The target is a bacterial DUF1659 domain-containing protein.

Target sequence: MSKINHITIVLSFTKVDANGKQTEFKRRFANINPDASNDQIKTFSKLIERLTGETYNNIELIKSLSI

Starting minibinder: MKKIKKFLLKFLSKKEIEEIFNELLKLAKKFGIEFFKSVAKEAVKEYPEEFEKYFYAGGGSASIKTLIYIIMEYEAKQREKRLLSQ

Predicted starting complex, target first:
Amino acid sequence: MSKINHITIVLSFTKVDANGKQTEFKRRFANINPDASNDQIKTFSKLIERLTGETYNNIELIKSLSI
Amino acid sequence: MKKIKKFLLKFLSKKEIEEIFNELLKLAKKFGIEFFKSVAKEAVKEYPEEFEKYFYAGGGSASIKTLIYIIMEYEAKQREKRLLSQ
Repeated sequence: MSKINHITIVLSFTKVDANGKQTEFKRRFANINPDASNDQIKTFSKLIERLTGETYNNIELIKSLSI
Repeated sequence: MKKIKKFLLKFLSKKEIEEIFNELLKLAKKFGIEFFKSVAKEAVKEYPEEFEKYFYAGGGSASIKTLIYIIMEYEAKQREKRLLSQ
């Protein structure tokens, strides 16, 4: 059994309705190579913003280890 | 793969599509093909009639370039879906 370390990122954005109420939404991207830098992850998020028209206000990194 | 850009062209110029594609291709070396395969597979699950033929092109193994186009088109399709308020 091979051991695999992966990064999962969670991109967050907020939508504001006509009444000013905020709802938080999350996008999750798993299976990113752990050698990826924070700058490369930020670049990826910016590319997704350009494709979707969304603006992400937070990036979370989750590292997964297999033992 | 010109047909895989229909939704992208609704929102982005040909120059912008090329720029985003090239940036994603550079990231593929660091993020790994399994990441891109995984993301593209979500597109196939939601819209198999649109993406299944591209995902399984070449005998069941899509190239990294094809995977990137699937991902880009899928994200643009989601953008159009949100704009069509229903």

None of these binders has been made or tested; all structures and binding effects are computed.

## Mutant 1

Q: The binder's Ile20 contacts target Leu47, Arg50 and Leu51. Its Phe31 nestles among target Ile32, Ala36, Gln40, Ile41 and Phe44, Val39 meets target Phe29, and Met72 meets target Leu51. How do Ile20His, Phe31Asn, Val39Ile and Met72Glu change predicted affinity?

A: It falls sharply, and no reliable complex emerges. Three nonpolar contacts turn polar, a likely cause. The starting sequence remains the working design, which changes only when a mutant is adopted.

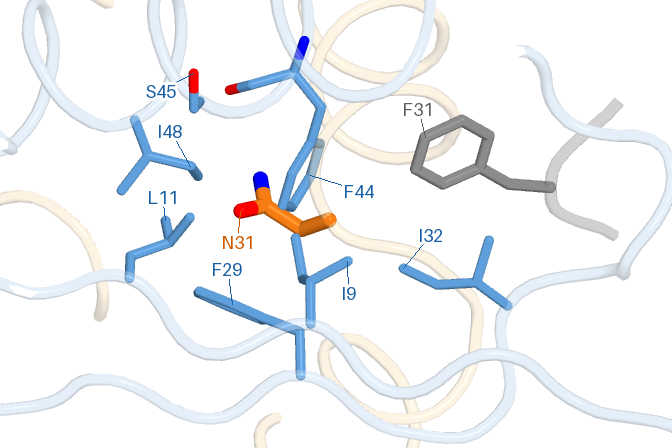
Phe31Asn overlaid on the earlier pose near target Phe29, Ile32 and Phe44, with the old side chain gray, the new orange and target residues blue. Dashes in these pictures mark polar contacts in a single prediction; the description keeps to bonds found in a majority of the models.

## Mutant 2

Q: Binder Leu8, Leu12 and Glu16 skim the target around Arg50 and Leu51, while Met72 rests against Leu51. What do Leu8Phe, Leu12Phe, Glu16Leu and Met72Phe do to complex formation?

A: It is predicted to be strongly disfavoured, with no dependable pose. Three new rings may overcrowd this patch.

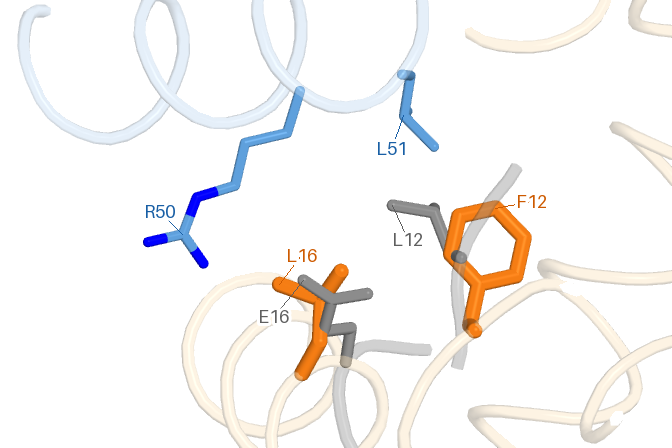
Leu12Phe and Glu16Leu beside target Arg50 and Leu51.

## Mutant 3

Q: Binder Leu12, Met72 and Ala76 border target Leu51, and Phe31 lies in the hydrophobic cluster around target Phe44. Are Leu12Gln, Phe31Tyr, Met72Glu and Ala76Gly worth keeping?

A: No, predicted binding declines steeply and the placement becomes uncertain. Burying a hydroxyl or a charge could be costly, and glycine tends to weaken helices.

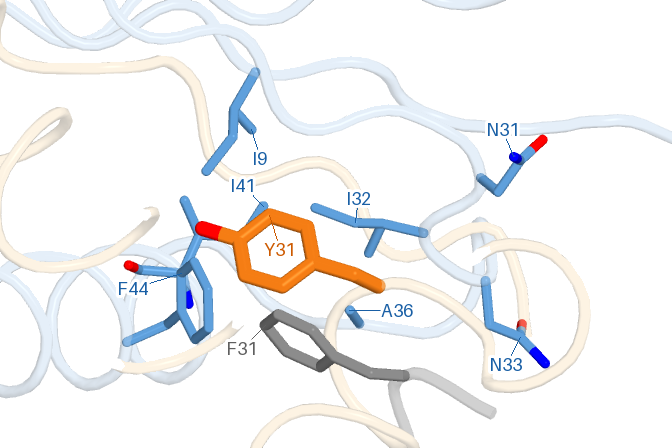
Phe31Tyr overlaid on the earlier pose near target Ile32, Ile41 and Phe44.

## Mutant 4

Q: Binder Leu24, Leu27 and Phe35 surround target Phe44, and Arg79 hydrogen-bonds to the target's Arg50 backbone. How does affinity respond to Leu24Phe, Leu27Gln, Phe35Lys and Arg79Thr?

A: Predicted affinity drops heavily, with no trustworthy pose. Polar groups probably suit Phe44 poorly, though no single substitution can be blamed.

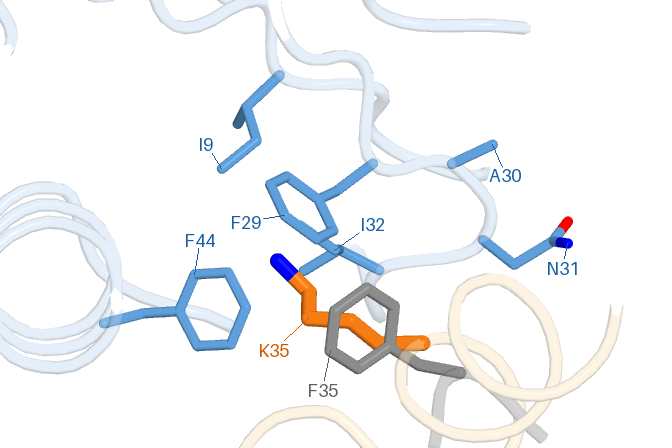
Phe35Lys overlaid on the earlier pose near target Phe29, Ile32 and Phe44.

## Mutant 5

Q: Binder Ala76 just grazes target Leu51. What does Ala76Val mean for complex formation?

A: It is predicted to be essentially unaffected, and alanine stays. Valine makes fuller contact with Leu51, but its poorer fit to helices may offset that.

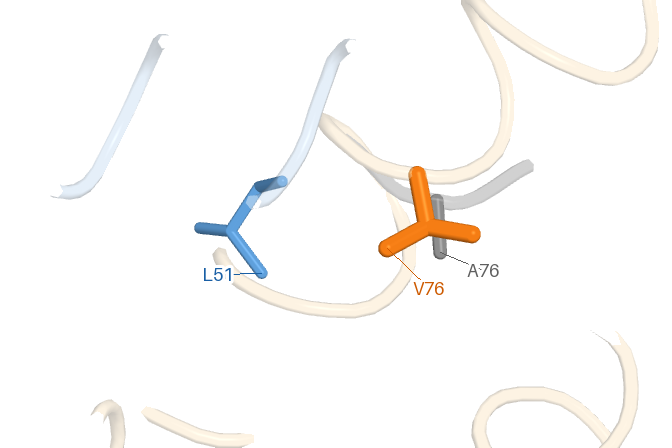
Ala76Val next to target Leu51.

## Mutant 6

Q: Binder Leu27 lies against target Gln40 and Phe44. Would Leu27Phe be worth adopting?

A: No, modelled binding declines. The ring keeps Phe44 but loses Gln40. Binder Phe31 also loses target Ile41 and its backbone hydrogen bond to target Asn33, and binder Glu75 loses target Thr52. The extra bulk seems to unsettle the wider interface.

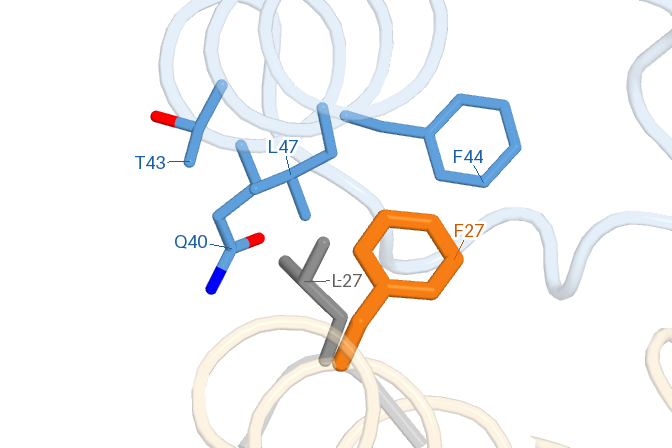
Leu27Phe with target Gln40, Thr43, Phe44 and Leu47.

## Mutant 7

Q: Binder Glu75 forms a salt bridge with target Arg27 and touches target Leu51 and Thr52. What happens to affinity with Glu75Leu?

A: Predicted affinity rises, and this becomes the working design. Leucine gives up the salt bridge, keeps Leu51 and Thr52, and adds target Ile48. Binder Gln78 now hydrogen-bonds to Arg27, and binder Arg82 to the Thr52 backbone. This largely nonpolar patch apparently prefers hydrocarbon to a carboxylate, which is costly to strip of water.

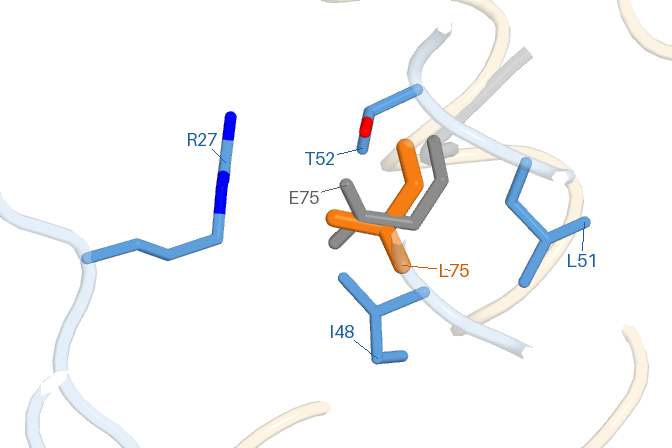
Glu75Leu among target Arg27, Ile48, Leu51 and Thr52.

## Mutant 8

Q: Binder Leu24 contacts target Phe44 and Leu47, Met72 contacts target Leu51, and Arg79 and Arg82 hydrogen-bond to the target's backbone at Arg50 and Thr52. How does complex formation fare with Leu24Asn, Met72Leu, Arg79Asn and Arg82Glu?

A: It is predicted to be heavily disfavoured, and the binder finds no convincing position. Losing a central hydrophobic contact along with both arginines could explain this.

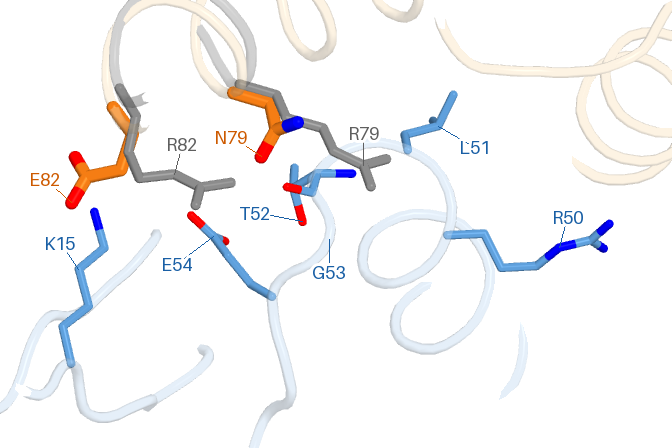
Arg79Asn and Arg82Glu overlaid on the earlier pose near target Lys15, Thr52 and Glu54.

## Mutant 9

Q: Binder Leu12, in a loop, brushes target Arg50 and Leu51. Is Leu12Phe alone worth keeping?

A: No, binding is expected to weaken. Yet the ring sits more firmly against both residues, and binder Gln78 gains contact with target Arg27 and Thr52. These contacts do not explain the decline.

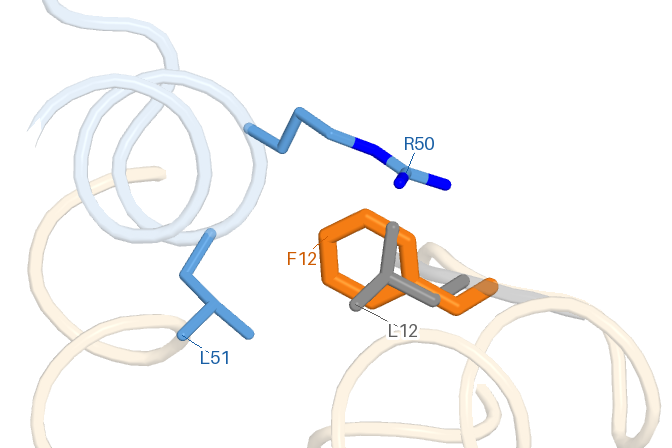
Leu12Phe beside target Arg50 and Leu51.

## Mutant 10

Q: Binder Leu24 meets target Phe44 and Leu47, Lys30 meets target Gln40, Val39 meets target Phe29, and Arg79 bonds to the target's Arg50 backbone. How do Leu24Ile, Lys30Leu, Val39Ala and Arg79Lys shift affinity?

A: Predicted affinity falls substantially. Leu30 retains Gln40, but Ile24 only skims target Leu47 and Leu51, Ala39 loses contact, and Lys79 touches target Thr52 without the hydrogen bond. Binder Gln78 also releases target Arg27. These conservative-looking losses probably add up.

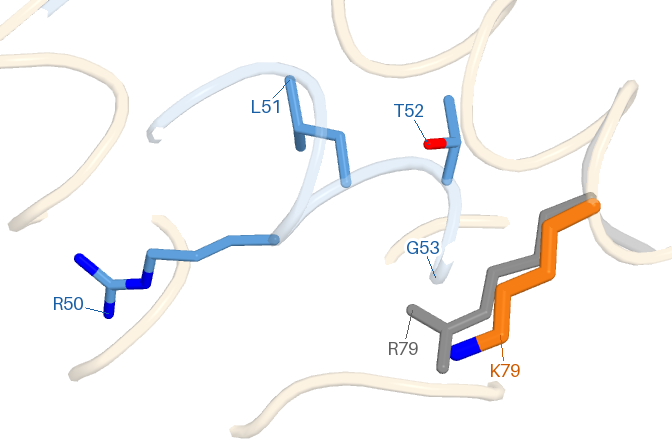
Arg79Lys near target Arg50, Leu51 and Thr52.

## Mutant 11

Q: Binder Glu73 has no lasting contact with the target. What is the effect of Glu73Met on complex formation?

A: It is predicted to be disfavoured. Methionine makes no steady contact either, but binder Gln78 now touches target Arg27 without hydrogen-bonding. Any effect is presumably indirect.

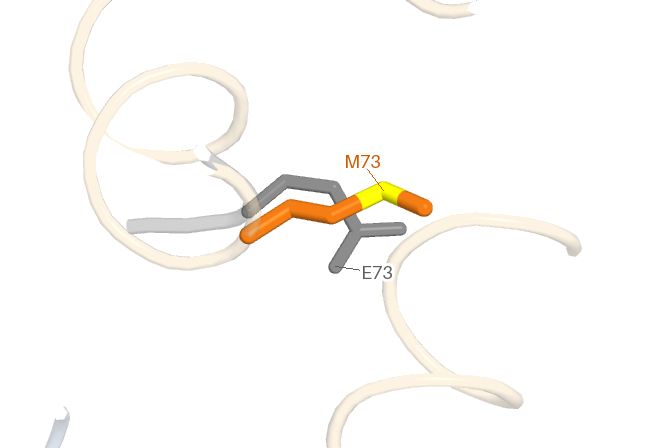
Glu73Met, with no target residue close enough to draw.

## Mutant 12

Q: Binder Phe35 contacts target Phe29, Asn31, Ile32 and Phe44, and Ser38 hydrogen-bonds to Asn31. Binder Leu75 covers target Ile48, Leu51 and Thr52, with Ala76 grazing Leu51. Should Phe35Tyr, Ser38Leu, Leu75Val and Ala76Val be kept?

A: No, predicted binding declines greatly. Tyr35 touches only target Ile32 and Asn33, Leu38 cannot make serine's hydrogen bond, Val75 trades Thr52 for Phe29, and Val76 adds nothing. Binder Phe31 and Gln78 lose their hydrogen bonds too. Displacement of the ring from both target phenylalanines plausibly contributes.

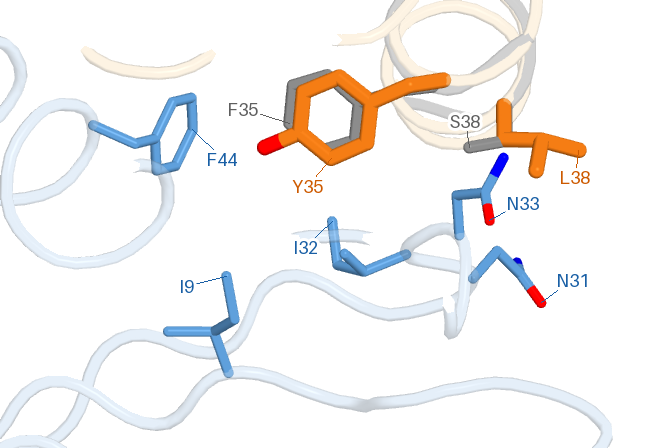
Phe35Tyr and Ser38Leu near target Asn31, Ile32 and Phe44, with the old binder overlaid on the new pose.

## Mutant 13

Q: Binder Lys29, Ile33, Tyr69 and Ile71 all lack steady target contacts. How does affinity change with Lys29Pro, Ile33Lys, Tyr69Glu and Ile71Leu?

A: Predicted affinity rises, and all four join the working design. Only Leu71 reaches the target, lightly touching Phe29 and Phe44, while binder Val39 loses target Phe29. The contacts explain little; a subtle reshaping of the binder may be responsible.

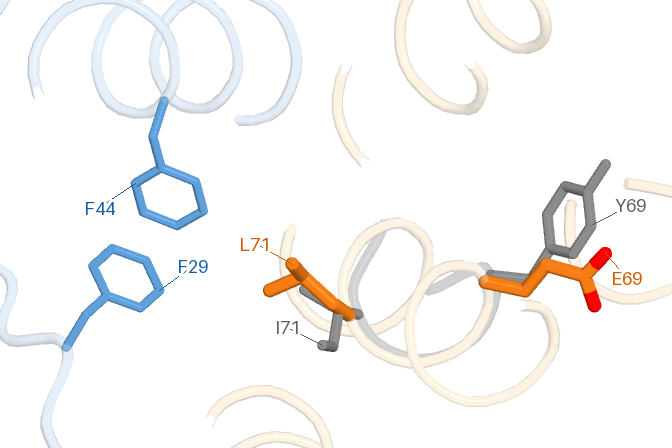
Ile71Leu and Tyr69Glu, shown with target Phe29 and Phe44.

## Mutant 14

Q: Binder Leu71 skims target Phe29 and Phe44, and Gln78 hydrogen-bonds to target Arg27. Binder Arg79 now bonds to the target's backbone at Leu51 and Thr52, and Arg82 pairs with target Glu54. What do Leu71Phe, Gln78Glu, Arg79Leu and Arg82Gln do to complex formation?

A: It is predicted to be strongly disfavoured. Phe71 settles against target Phe29, Phe44 and Ile48, but all those polar links vanish and binder Leu75 loses Thr52. The added packing seemingly cannot replace them.

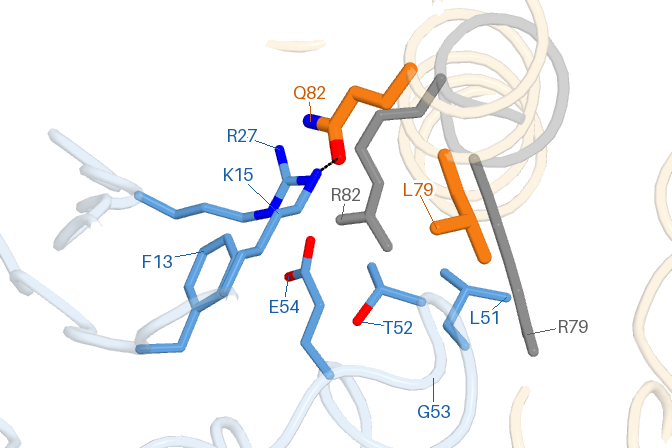
Arg79Leu and Arg82Gln near target Arg27, Thr52 and Glu54.

## Mutant 15

Q: Binder Glu16 brushes target Arg50, Phe35 lies between target Phe29 and Phe44, Ser38 bonds to target Asn31, and Arg82 pairs with target Glu54. Would Glu16Gln, Phe35Gln, Ser38Thr and Arg82His be worth adopting?

A: No, modelled binding deteriorates badly and the pose becomes unreliable. Replacing a well-enclosed ring with an amide is a likely contributor.

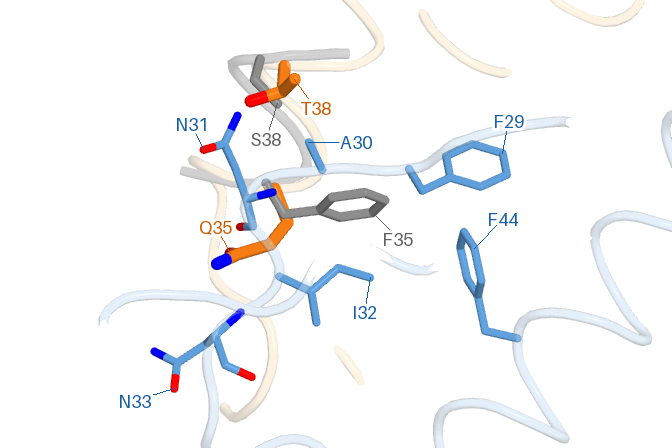
Phe35Gln and Ser38Thr overlaid on the earlier pose near target Phe29, Asn31 and Phe44.

## Mutant 16

Q: Binder Ile20 rests against target Leu47, Arg50 and Leu51. How does Ile20Thr affect affinity?

A: Predicted affinity holds roughly steady, and isoleucine stays. Threonine keeps both leucine contacts and hydrogen-bonds to Arg50, while binder Glu19 loses its salt bridge to that arginine. Gains and losses appear to cancel.

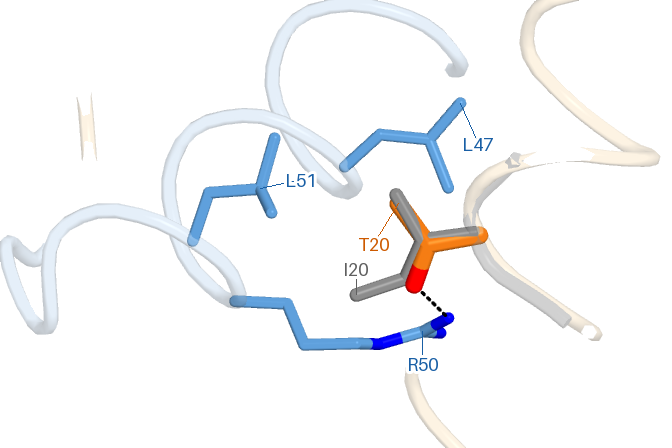
Ile20Thr beside target Leu47, Arg50 and Leu51.

## Mutant 17

Q: Binder Glu69 makes no steady target contact. How does the reversion Glu69Tyr affect complex formation?

A: It is predicted to change little, and glutamate stays. Tyrosine does not engage the target either, suggesting that mutant 13 owes its gain to its other substitutions.

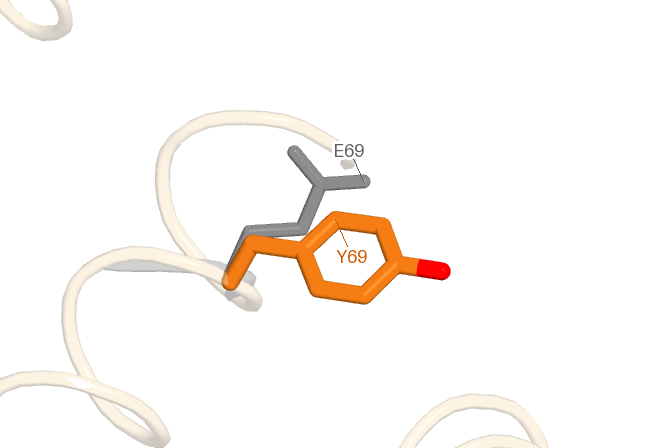
Glu69Tyr, with no target residue near enough to show.

## Mutant 18

Q: Binder Leu75 contacts target Ile48, Leu51 and Thr52. Is the reversion Leu75Glu worth keeping?

A: No, predicted binding falls sharply, with no credible pose. This supports a nonpolar preference here. The starting design did dock with glutamate, so mutant 13's substitutions may have increased reliance on leucine.

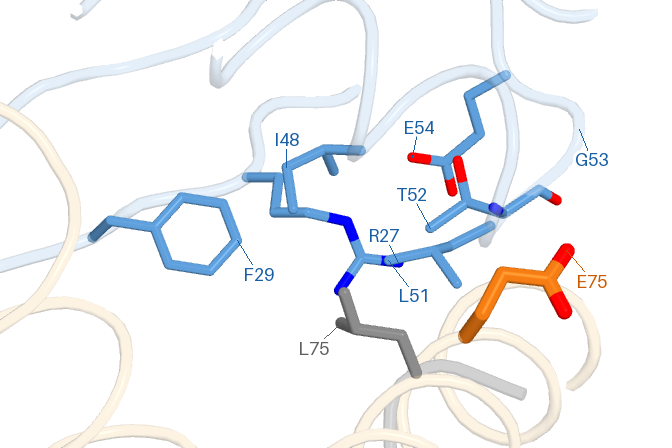
Leu75Glu overlaid on the earlier pose near target Arg27, Ile48, Leu51 and Thr52.

## Mutant 19

Q: Binder Leu27 spans target Gln40 and Phe44. What does Leu27Trp do to affinity?

A: Predicted affinity falls, so leucine stays. Tryptophan touches Gln40 and target Thr43 but leaves Phe44. Like phenylalanine, it seems too bulky to hold both original partners.

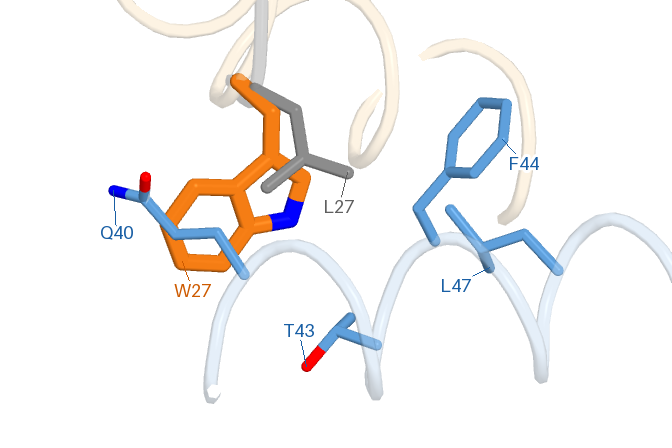
Leu27Trp with target Gln40, Thr43, Phe44 and Leu47.

## The overall best design

Mutant 13 is the best, carrying Lys29Pro, Ile33Lys, Tyr69Glu, Ile71Leu and Glu75Leu. It is predicted to bind far better than the start, through a confidently modelled interface.

Final sequence: MKKIKKFLLKFLSKKEIEEIFNELLKLAPKFGKEFFKSVAKEAVKEYPEEFEKYFYAGGGSASIKTLIEILMEYLAKQREKRLLSQ

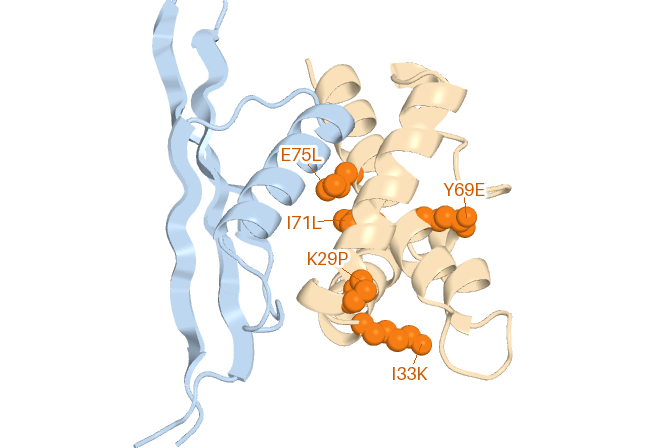
The final complex, with the target pale blue, the binder pale orange and side chains that differ from the start as orange spheres.

## What this target wants

The predictions favour close-fitting nonpolar side chains over the target's Phe29, Ile32, Phe44, Leu47, Ile48 and Leu51. The binder supplies Phe31, Phe35, Leu24, Leu27, Ile20, Met72 and Leu75. The evidence is clearest for leucine rather than glutamate at 75, and leucine rather than an aromatic ring at 27. Position 20 also accepts threonine.

Around that core, the favoured design pairs binder Glu19 with target Arg50, Ser38 with target Asn31, Gln78 with target Arg27, Arg79 with the target's Leu51 and Thr52 backbone, and Arg82 with target Glu54.

The predictions argue against Leu12Phe and Glu73Met, and against polar groups at binder positions 24, 31, 35 and 72 or the loss of Arg79 and Arg82, although these latter changes appear only in combinations. Extra contact alone does not reliably improve predicted binding.